A nanobody aimed at this site on a Streptomyces acyl carrier protein faced mixed chemistry. Small hydrophobic side chains lay among acidic and basic ones, and the helices gave way to loops with exposed backbone. The problem was to cover the greasy surface while finding partners for the polar groups around it.

Every structure and outcome here was computed, and none was confirmed by experiment.

Target sequence: MSEAYDVVAEILTGKFQVPAEQVTPEATLGALELDSLALVEFDLTLQERIGVRFGSDAVTAGTTLAEAADGINTKLAAVDAATSAP

Starting nanobody: QVQLQESGGGLVQAGGSLRLSCAASGTILRFNPVGWYRQAPGKQREWVAGISRSGGTNYADFVKGRFTISRDNAKNTVFLQMNSLKPEDTAVYYCNRIGIDPDVTPGPWGKGTQVTVSS

Here is the predicted structure of the unmutated complex.
């Protein structure tokens, strides 16, 4: 949870220049003023940084940062389980 | 964009050892399971070993305890210790993060590092 959240926060404060005080687990991407183009760029940045894609179905203006982080962890856990089970 | 850099290959006698390194910039390797792969001339790239986010390891049957994959998350680096090398281990070795389409994707392939085992 916290490591994925840290990546989300780092992308938002760095690439998207969101003030750090606005980045909280309860904030939504819409409240941080990420429009539909910015959400696509966010998804592509996640893919570059950690290989995670949400595509069209998971990240919207109403998604909280905690929910985004949880989604990232869920996707990575699925790959991790496949890697650990012969 | 994402750059994985494999190193540590070389020429070694059969029975010898090499330690390969996989260093990354632009990506954070600790978030992903990472695999080592190899490609010999005329063959398709094949999986050699994998390490999960939590450090669980898995190996192809042909490894038979000769190789050990490990990671140092503080250095953003994954390693492959190769012992008891055989001529059939000769190949270019690659690292990449392991993914399942479409949700988690591998990165682009690097240049690899050549391992040559002479008899």
């Amino acid at each position: 949870m916290s490591e994925a959240y840290d990546v989300v926060a780092e992308i938002l404060t760095g690439k998207f220049q969101v003030p750090a005080e606005q980045v909280t687990p309860e904030a939504t991407l819409g409240a941080l003023e990420l429009d539909s183009l910015a959400l696509v760029e966010f998804d592509l940045t996640l893919q570059e940084r950690i290989g995670v894609r949400f595509g069209s179905d998971a990240v919207t203006a109403g998604t909280t940062l905690a929910e985004a982080a949880d989604g990232i962890n869920t996707k990575l856990a699925a790959v991790d389980a496949a890697t650990s089970a012969p | 964009q994402v750059q994985l850099q494999e190193s540590g290959g070389g020429l070694v006698q059969a029975g010898g050892s090499l330690r390969l390194s996989c260093a990354a910039s632009g990506t954070i390797l600790r978030f992903n399971p990472v695999g080592w792969y190899r490609q010999a001339p005329g063959k398709q790239r094949e999986w050699v070993a994998g390490i999960s986010r939590s450090g669980g390891t898995n190996y192809a049957d042909f490894v038979k305890g000769r190789f050990t994959i490990s990671r140092d998350n503080a250095k953003n680096t994954v390693f492959l210790q190769m012992n008891s090398l055989k001529p059939e281990d000769t190949a270019v070795y690659y690292c990449n993060r392991i993914g399942i389409d479409p949700d988690v994707t591998p990165g682009p392939w690097g240049k690899g590092t050549q391992v040559t085992v002479s008899s």

Numbering runs sequentially along each chain, with no antibody scheme, and residues belong to the nanobody unless marked as the target's.

The starting design was the first baseline, the best design so far from which each candidate was made. In its first binding loop, CDR1, F31 nestled among target E3, A4, V7, I50 and L76. In CDR2, R53 lay against target L76 and D80, while CDR3 covered target K75 and V79 and paired with the backbone of target G51 and R53.

## Positions 33 and 103

The first candidate changed P to R at position 33 and D to W at position 103, and was predicted to bind worse. P33 in CDR1 had rested on target V79 and T83. D103 in CDR3 had made a salt bridge to target K75 and a backbone hydrogen bond to target R53. The candidate could not be placed reliably, so its contacts were unknown.

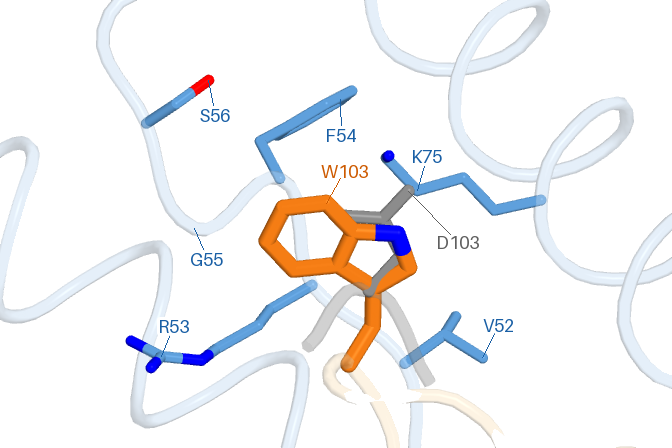
D to W at position 103 near target R53 and K75, with the old side chain gray, the new one orange and target residues blue. Only one of the repeated predictions is pictured each time, with dashes for its possible hydrogen bonds; a bond that most other predictions lack is treated as absent in the text.

## Positions 28, 33 and 103

Combining I to D at position 28, P to R at position 33 and D to W at position 103 also reduced predicted binding. I28 in CDR1 had paired with the backbone of target R49. An acid there did not rescue the other two mutations, and the arrangement remained uncertain.

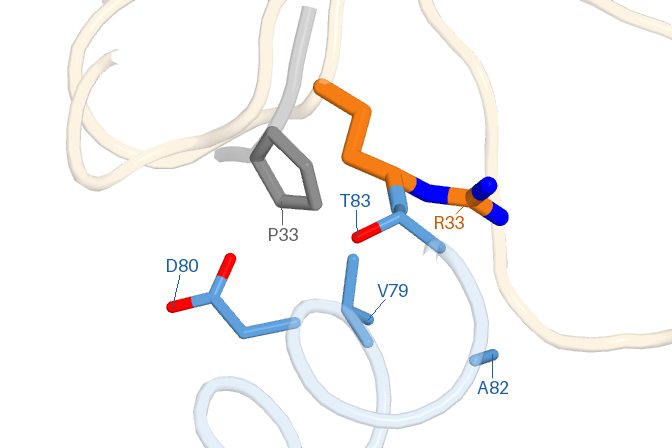
P to R at position 33, with target V79, D80 and T83.

## Positions 31 and 97

F to H at position 31 with R to Y at position 97 was expected to hurt. Histidine is more polar than phenylalanine and plausibly suited target V7, I50 and L76 less well. R97 in CDR3 had hydrogen-bonded to the backbone of target Q47 and E48. No dependable structure emerged, and either mutation could have been responsible.

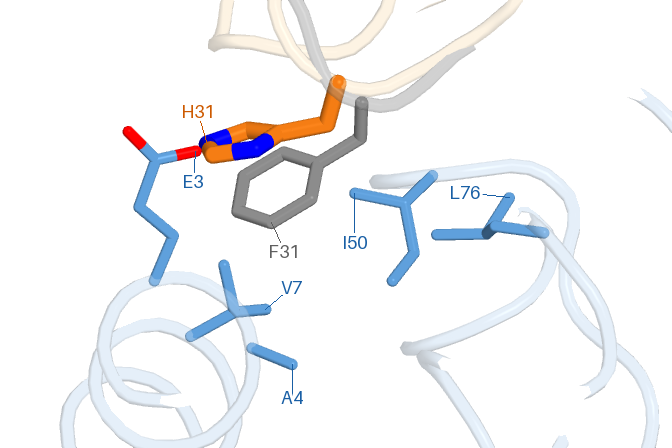
F to H at position 31, overlaid on the baseline pose beside target V7, I50 and L76.

## Positions 28 and 99

With I to D at position 28 and G to K at position 99, predicted binding was essentially unchanged. D28 kept the backbone bond to target R49 and added a salt bridge, while K99 in CDR3 found no lasting partner. I100 and D101 gained contact with target V52, but D103 lost its hold on target R53 and K75, perhaps cancelling the gains. The baseline stayed.

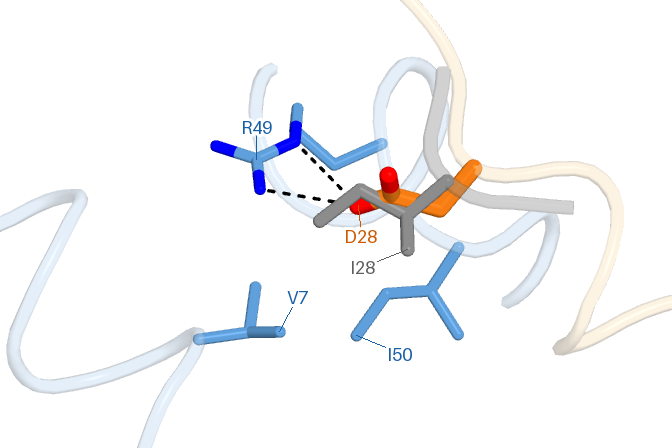
I to D at position 28, with target V7, R49 and I50.

## Positions 52 and 100

S to R at position 52 and I to V at position 100 left predicted binding about the same, and neither was kept. In CDR2, R52 leaned against target D80, which serine had only grazed, and S54 gained hydrogen bonds to that residue. The smaller V100 still reached target V79. The added contacts brought no evident benefit.

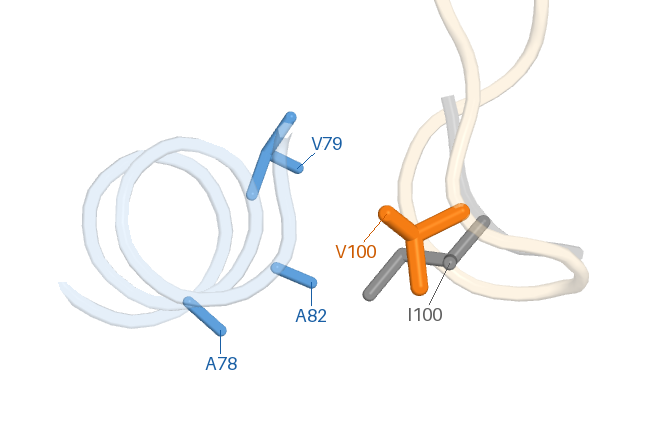
I to V at position 100, with target A78, V79 and A82.

## Positions 31 and 97 again

Changing F to L at position 31 and R to S at position 97 was predicted to destabilize the complex. Leucine is hydrophobic but lacks the broad ring that lay against target I50 and L76, and serine was probably too short for arginine's bonds to the target backbone. There was no reliable structure to check either idea.

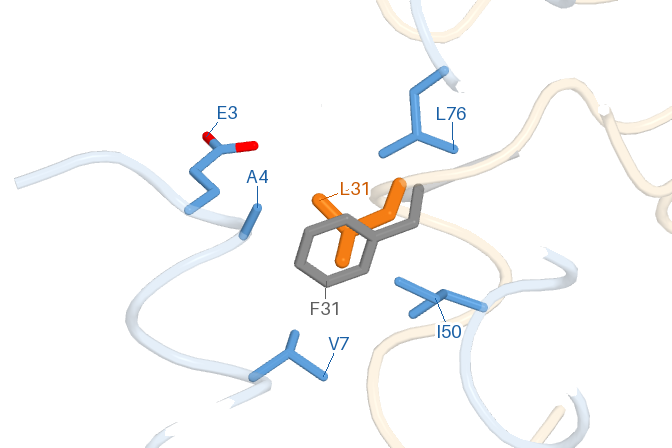
F to L at position 31, among target V7, I50 and L76.

## Positions 26, 31 and 98

Predicted binding was weaker with G to L at position 26, F to V at position 31 and I to T at position 98. G26 in CDR1 and I98 in CDR3 had only skimmed the target, making the lost ring a natural suspect. However, the candidate's placement was uncertain, and F31 had not been changed alone.

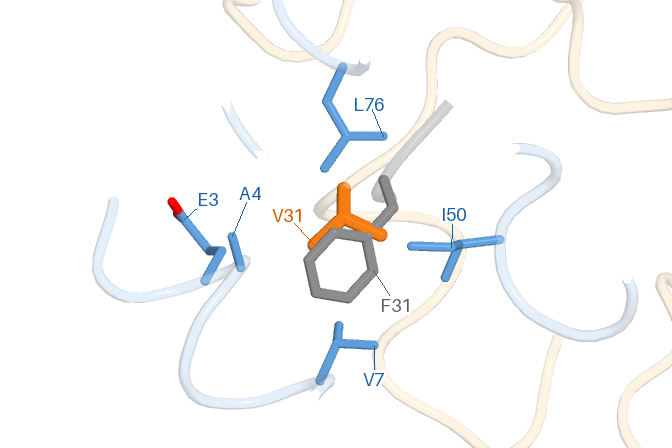
F to V at position 31, among target V7, I50 and L76.

## Positions 28, 33 and 52

The candidate with I to D at position 28, P to R at position 33 and S to R at position 52 was predicted to bind better and became the baseline. D28 formed a salt bridge with target R49, and R52 hydrogen-bonded to the backbone of target D80. R33 only brushed target D80, S84 and P86. In CDR3, D101 gained a salt bridge to target K75 as D103 loosened. Better charge matching may have helped, though no single mutation could take the credit.

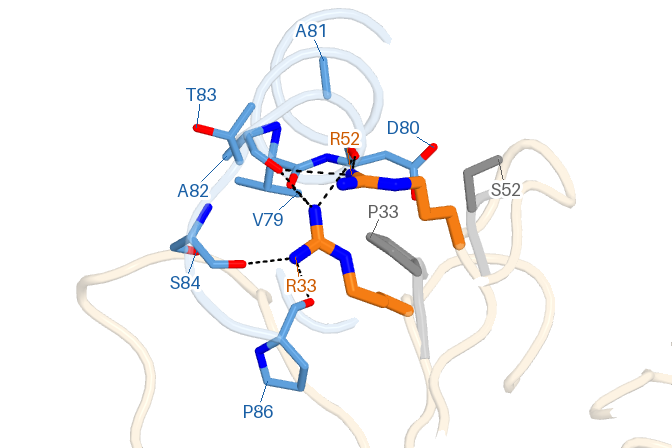
P to R at position 33 and S to R at position 52, near target D80, S84 and P86.

## Positions 27 and 28

T to N at position 27 with D to E at position 28 made little difference to predicted binding, so the baseline stood. N27 touched target R49 but lacked threonine's hydrogen bonds to the backbone of target E48 and R49. The longer E28 kept the salt bridge and reached target I50, yet also approached the like charge of target E10, a possible trade-off.

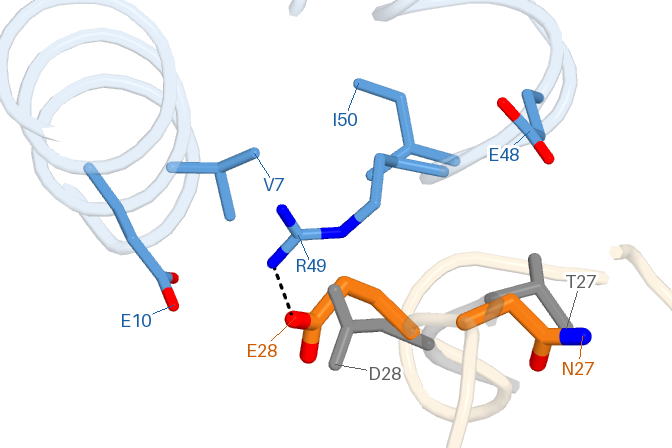
T to N at position 27 and D to E at position 28, near target E10, E48 and R49.

## Positions 31, 97 and 101

F to H at position 31, R to I at position 97 and D to W at position 101 were together predicted to bind far worse. The complex was too uncertain to inspect. Besides the altered ring at 31, isoleucine could not supply R97's hydrogen bond to target E48, nor tryptophan D101's salt bridge to target K75.

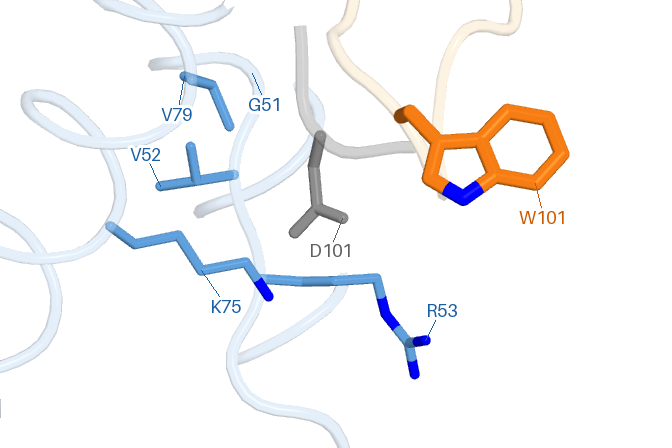
D to W at position 101, overlaid on the baseline pose beside target V52, R53 and K75.

## Positions 30, 33 and 99

R to D at position 30, R to K at position 33 and G to V at position 99 reduced predicted binding. R30 in CDR1 had formed a salt bridge with target E3, so reversing its charge may have introduced repulsion. The other two positions had made only glancing contact, and no trustworthy structure showed their effects.

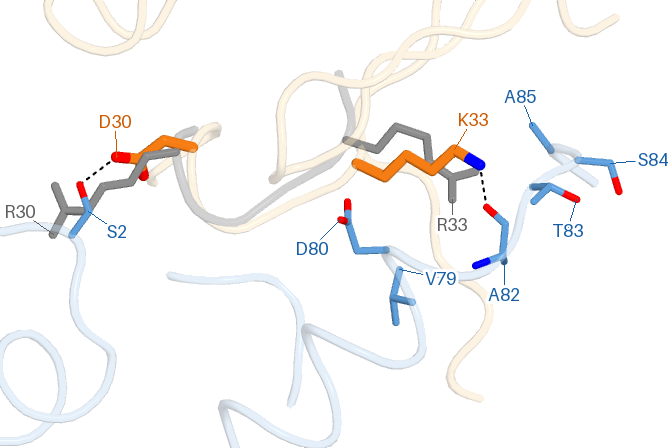
R to D at position 30 and R to K at position 33, with target S2, D80 and S84.

## Positions 26, 28 and 99

Predicted binding was much weaker after G to V at position 26, D to M at position 28 and G to V at position 99. Methionine removed the charge that paired with target R49. Branched valines may also have strained loops where glycine allowed tight turns, though the candidate had no clear docking position.

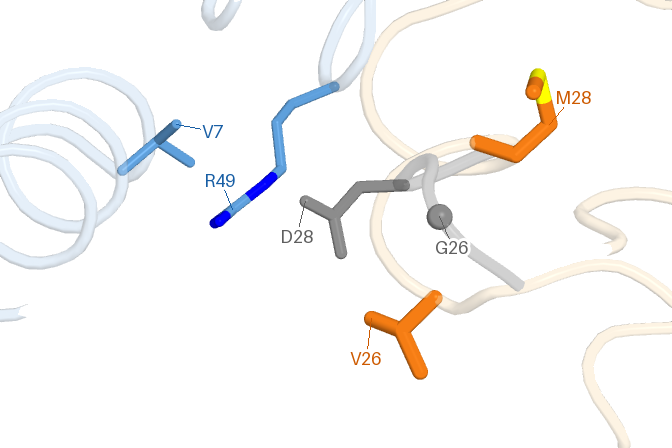
G to V at position 26 and D to M at position 28, near target V7 and R49.

## Positions 99 and 103

With G to K at position 99 and D to W at position 103, predicted binding was greatly improved, and both joined the baseline. D103 had been making only faint contact with target R53. W103 paired with that residue's backbone and lay against target K75 and V79, whose hydrocarbon portions suit a large ring. K99 merely grazed target A85, and R30 lost its salt bridge.

The contacts pointed to tryptophan, but it was not tested alone and had appeared in two weaker candidates. Context probably mattered: this time, D101 already offered target K75 a charged partner.

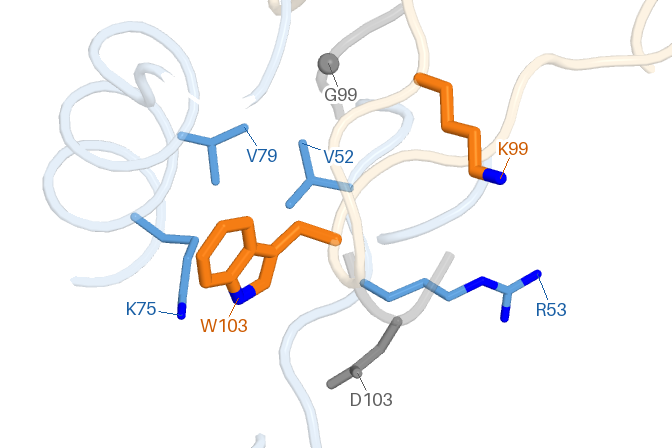
D to W at position 103 and G to K at position 99 near target R53, K75 and V79, with the old binder overlaid on the new pose.

## Position 33

Reverting R to P at position 33 was predicted to destabilize the complex severely. In the new baseline, R33 hydrogen-bonded to the backbone of target D80, A82, A85 and P86 and formed a salt bridge with target D80. Proline has neither charge nor hydrogen-bond donors, and no convincing complex emerged. This lone mutation showed how much the design now depended on R33.

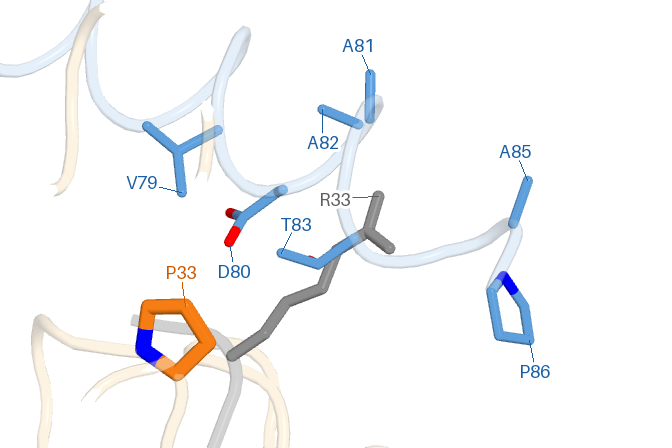
R to P at position 33, with target D80, A82, A85 and P86.

## Positions 52, 99 and 105

R to N at position 52, K to D at position 99 and T to G at position 105 were expected to hurt badly. Asparagine may have been too short for R52's bond to the backbone of target D80. K99 and T105 in CDR3 had scarcely met the target, and with the new placement unresolved, contacts could not explain their part.

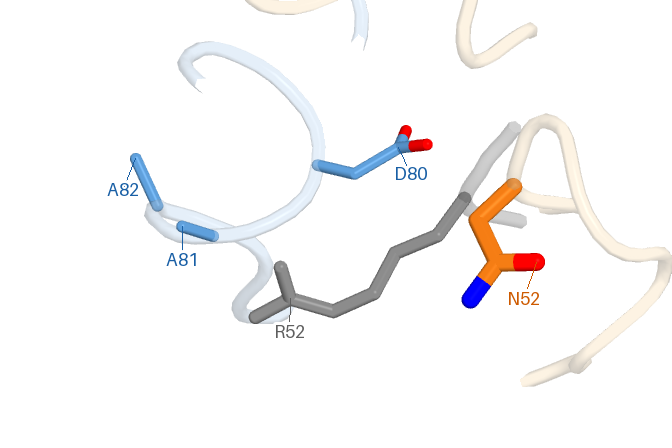
R to N at position 52, with target D80, A81 and A82.

## Position 54

S to L at position 54 was predicted to stabilize the complex and was carried forward. Serine had hydrogen-bonded to target D80, which leucine hardly reached, so the local contacts did not explain the gain. It may have come from adjustments elsewhere: R52 switched from the backbone of target D80 to that of target P86, R33 added a bond to target V79, and R30 regained its salt bridge with target E3.

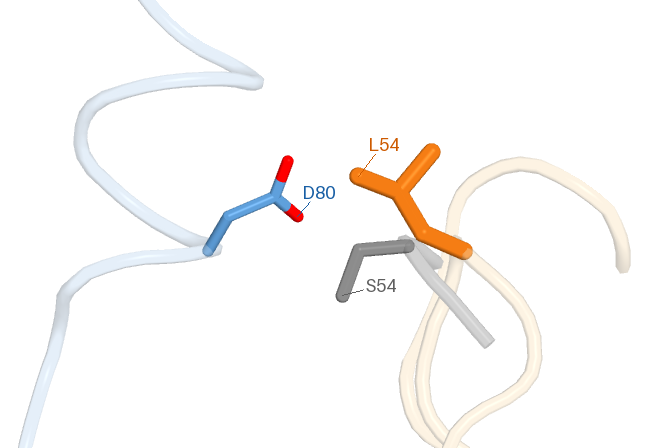
S to L at position 54, beside target D80.

## Positions 52, 53 and 99

R to L at position 52, R to K at position 53 and K to R at position 99 sharply reduced predicted binding. Leucine could not replace R52's hydrogen bond to target P86. The nanobody's R53 had rested on target L76 and paired with target D80; lysine kept the charge but not the flat, bond-rich tip. No dependable structure showed which loss mattered.

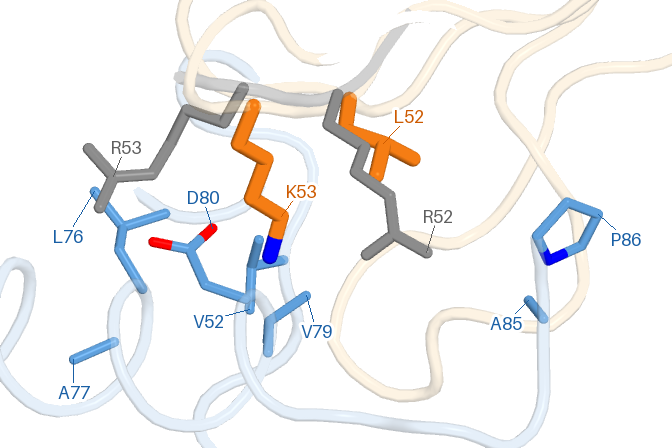
R to L at position 52 and R to K at position 53, overlaid on the baseline pose near target L76, D80 and P86.

## Positions 100 and 102

The candidate with I to V at position 100 and P to E at position 102 was predicted to bind far worse. V100 still met target V79, and E102 gained a backbone hydrogen bond with target R53. Elsewhere, N32 lost its bond to target G51, and R52 moved from target P86 back to target D80. These modest changes poorly explained so large a drop; proline may have been holding CDR3 in shape.

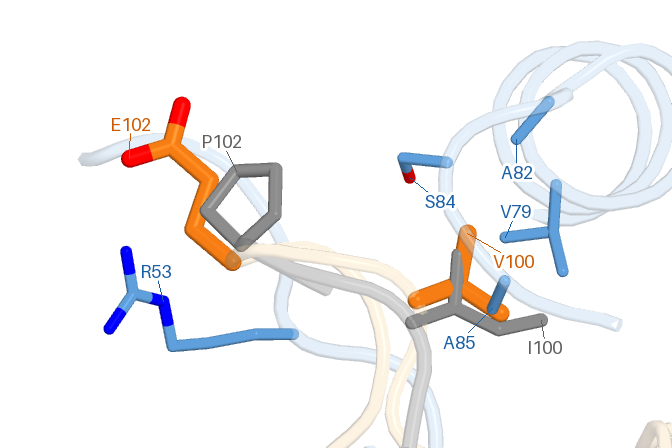
I to V at position 100 and P to E at position 102, near target R53 and V79.

## Positions 33 and 103 again

Reverting R to P at position 33 and W to D at position 103 made predicted binding much weaker. Neither restored residue kept a consistent contact, so arginine's backbone bonds and tryptophan's cover over target K75 and V79 were gone. The nanobody also shifted, bringing R30 near the like charge of target R49.

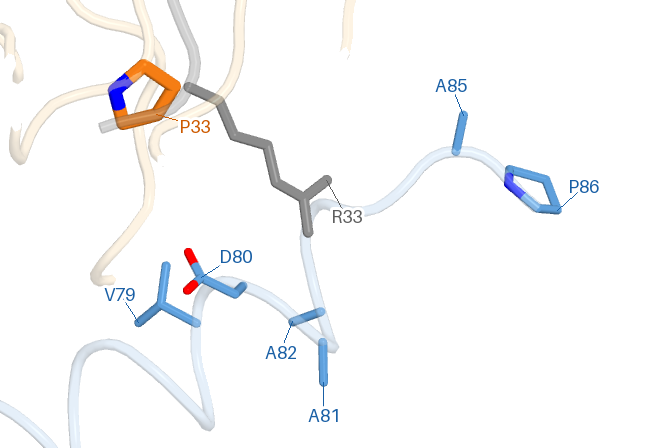
R to P at position 33, with target V79, D80, A85 and P86.

## What the target wanted

The best design came from S to L at position 54, added to a baseline carrying D28, R33, R52, K99 and W103. It was predicted to bind far better than the start, with a confidently modelled interface.

Final nanobody: QVQLQESGGGLVQAGGSLRLSCAASGTDLRFNRVGWYRQAPGKQREWVAGIRRLGGTNYADFVKGRFTISRDNAKNTVFLQMNSLKPEDTAVYYCNRIKIDPWVTPGPWGKGTQVTVSS

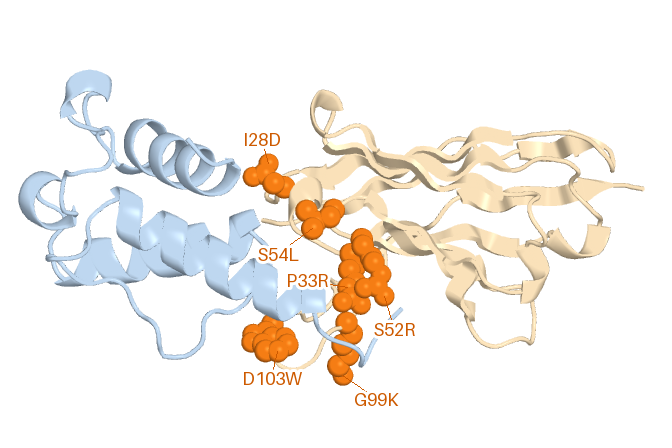
The final complex, with the target pale blue, the binder pale orange and side chains that differ from the start as orange spheres.

The predictions favored broad hydrophobic side chains over the target's helices: F31 against target V7, I50 and L76, W103 against target K75 and V79, and I100 also on target V79. Around these they favored complementary charges, pairing D28 with target R49, R30 with target E3 and the nanobody's R53 with target D80. Along the target's C-terminal backbone, they favored the long hydrogen-bond donors R33 and R52.

Only arginine over proline at 33 and leucine over serine at 54 were isolated by single mutations; the other preferences were inferred from combinations and contacts. With that caution, the predictions argued against shrinking F31, making position 30 acidic, replacing the arginines at 33, 52, 53 or 97, or giving up G26 or P102, which may have shaped the loops.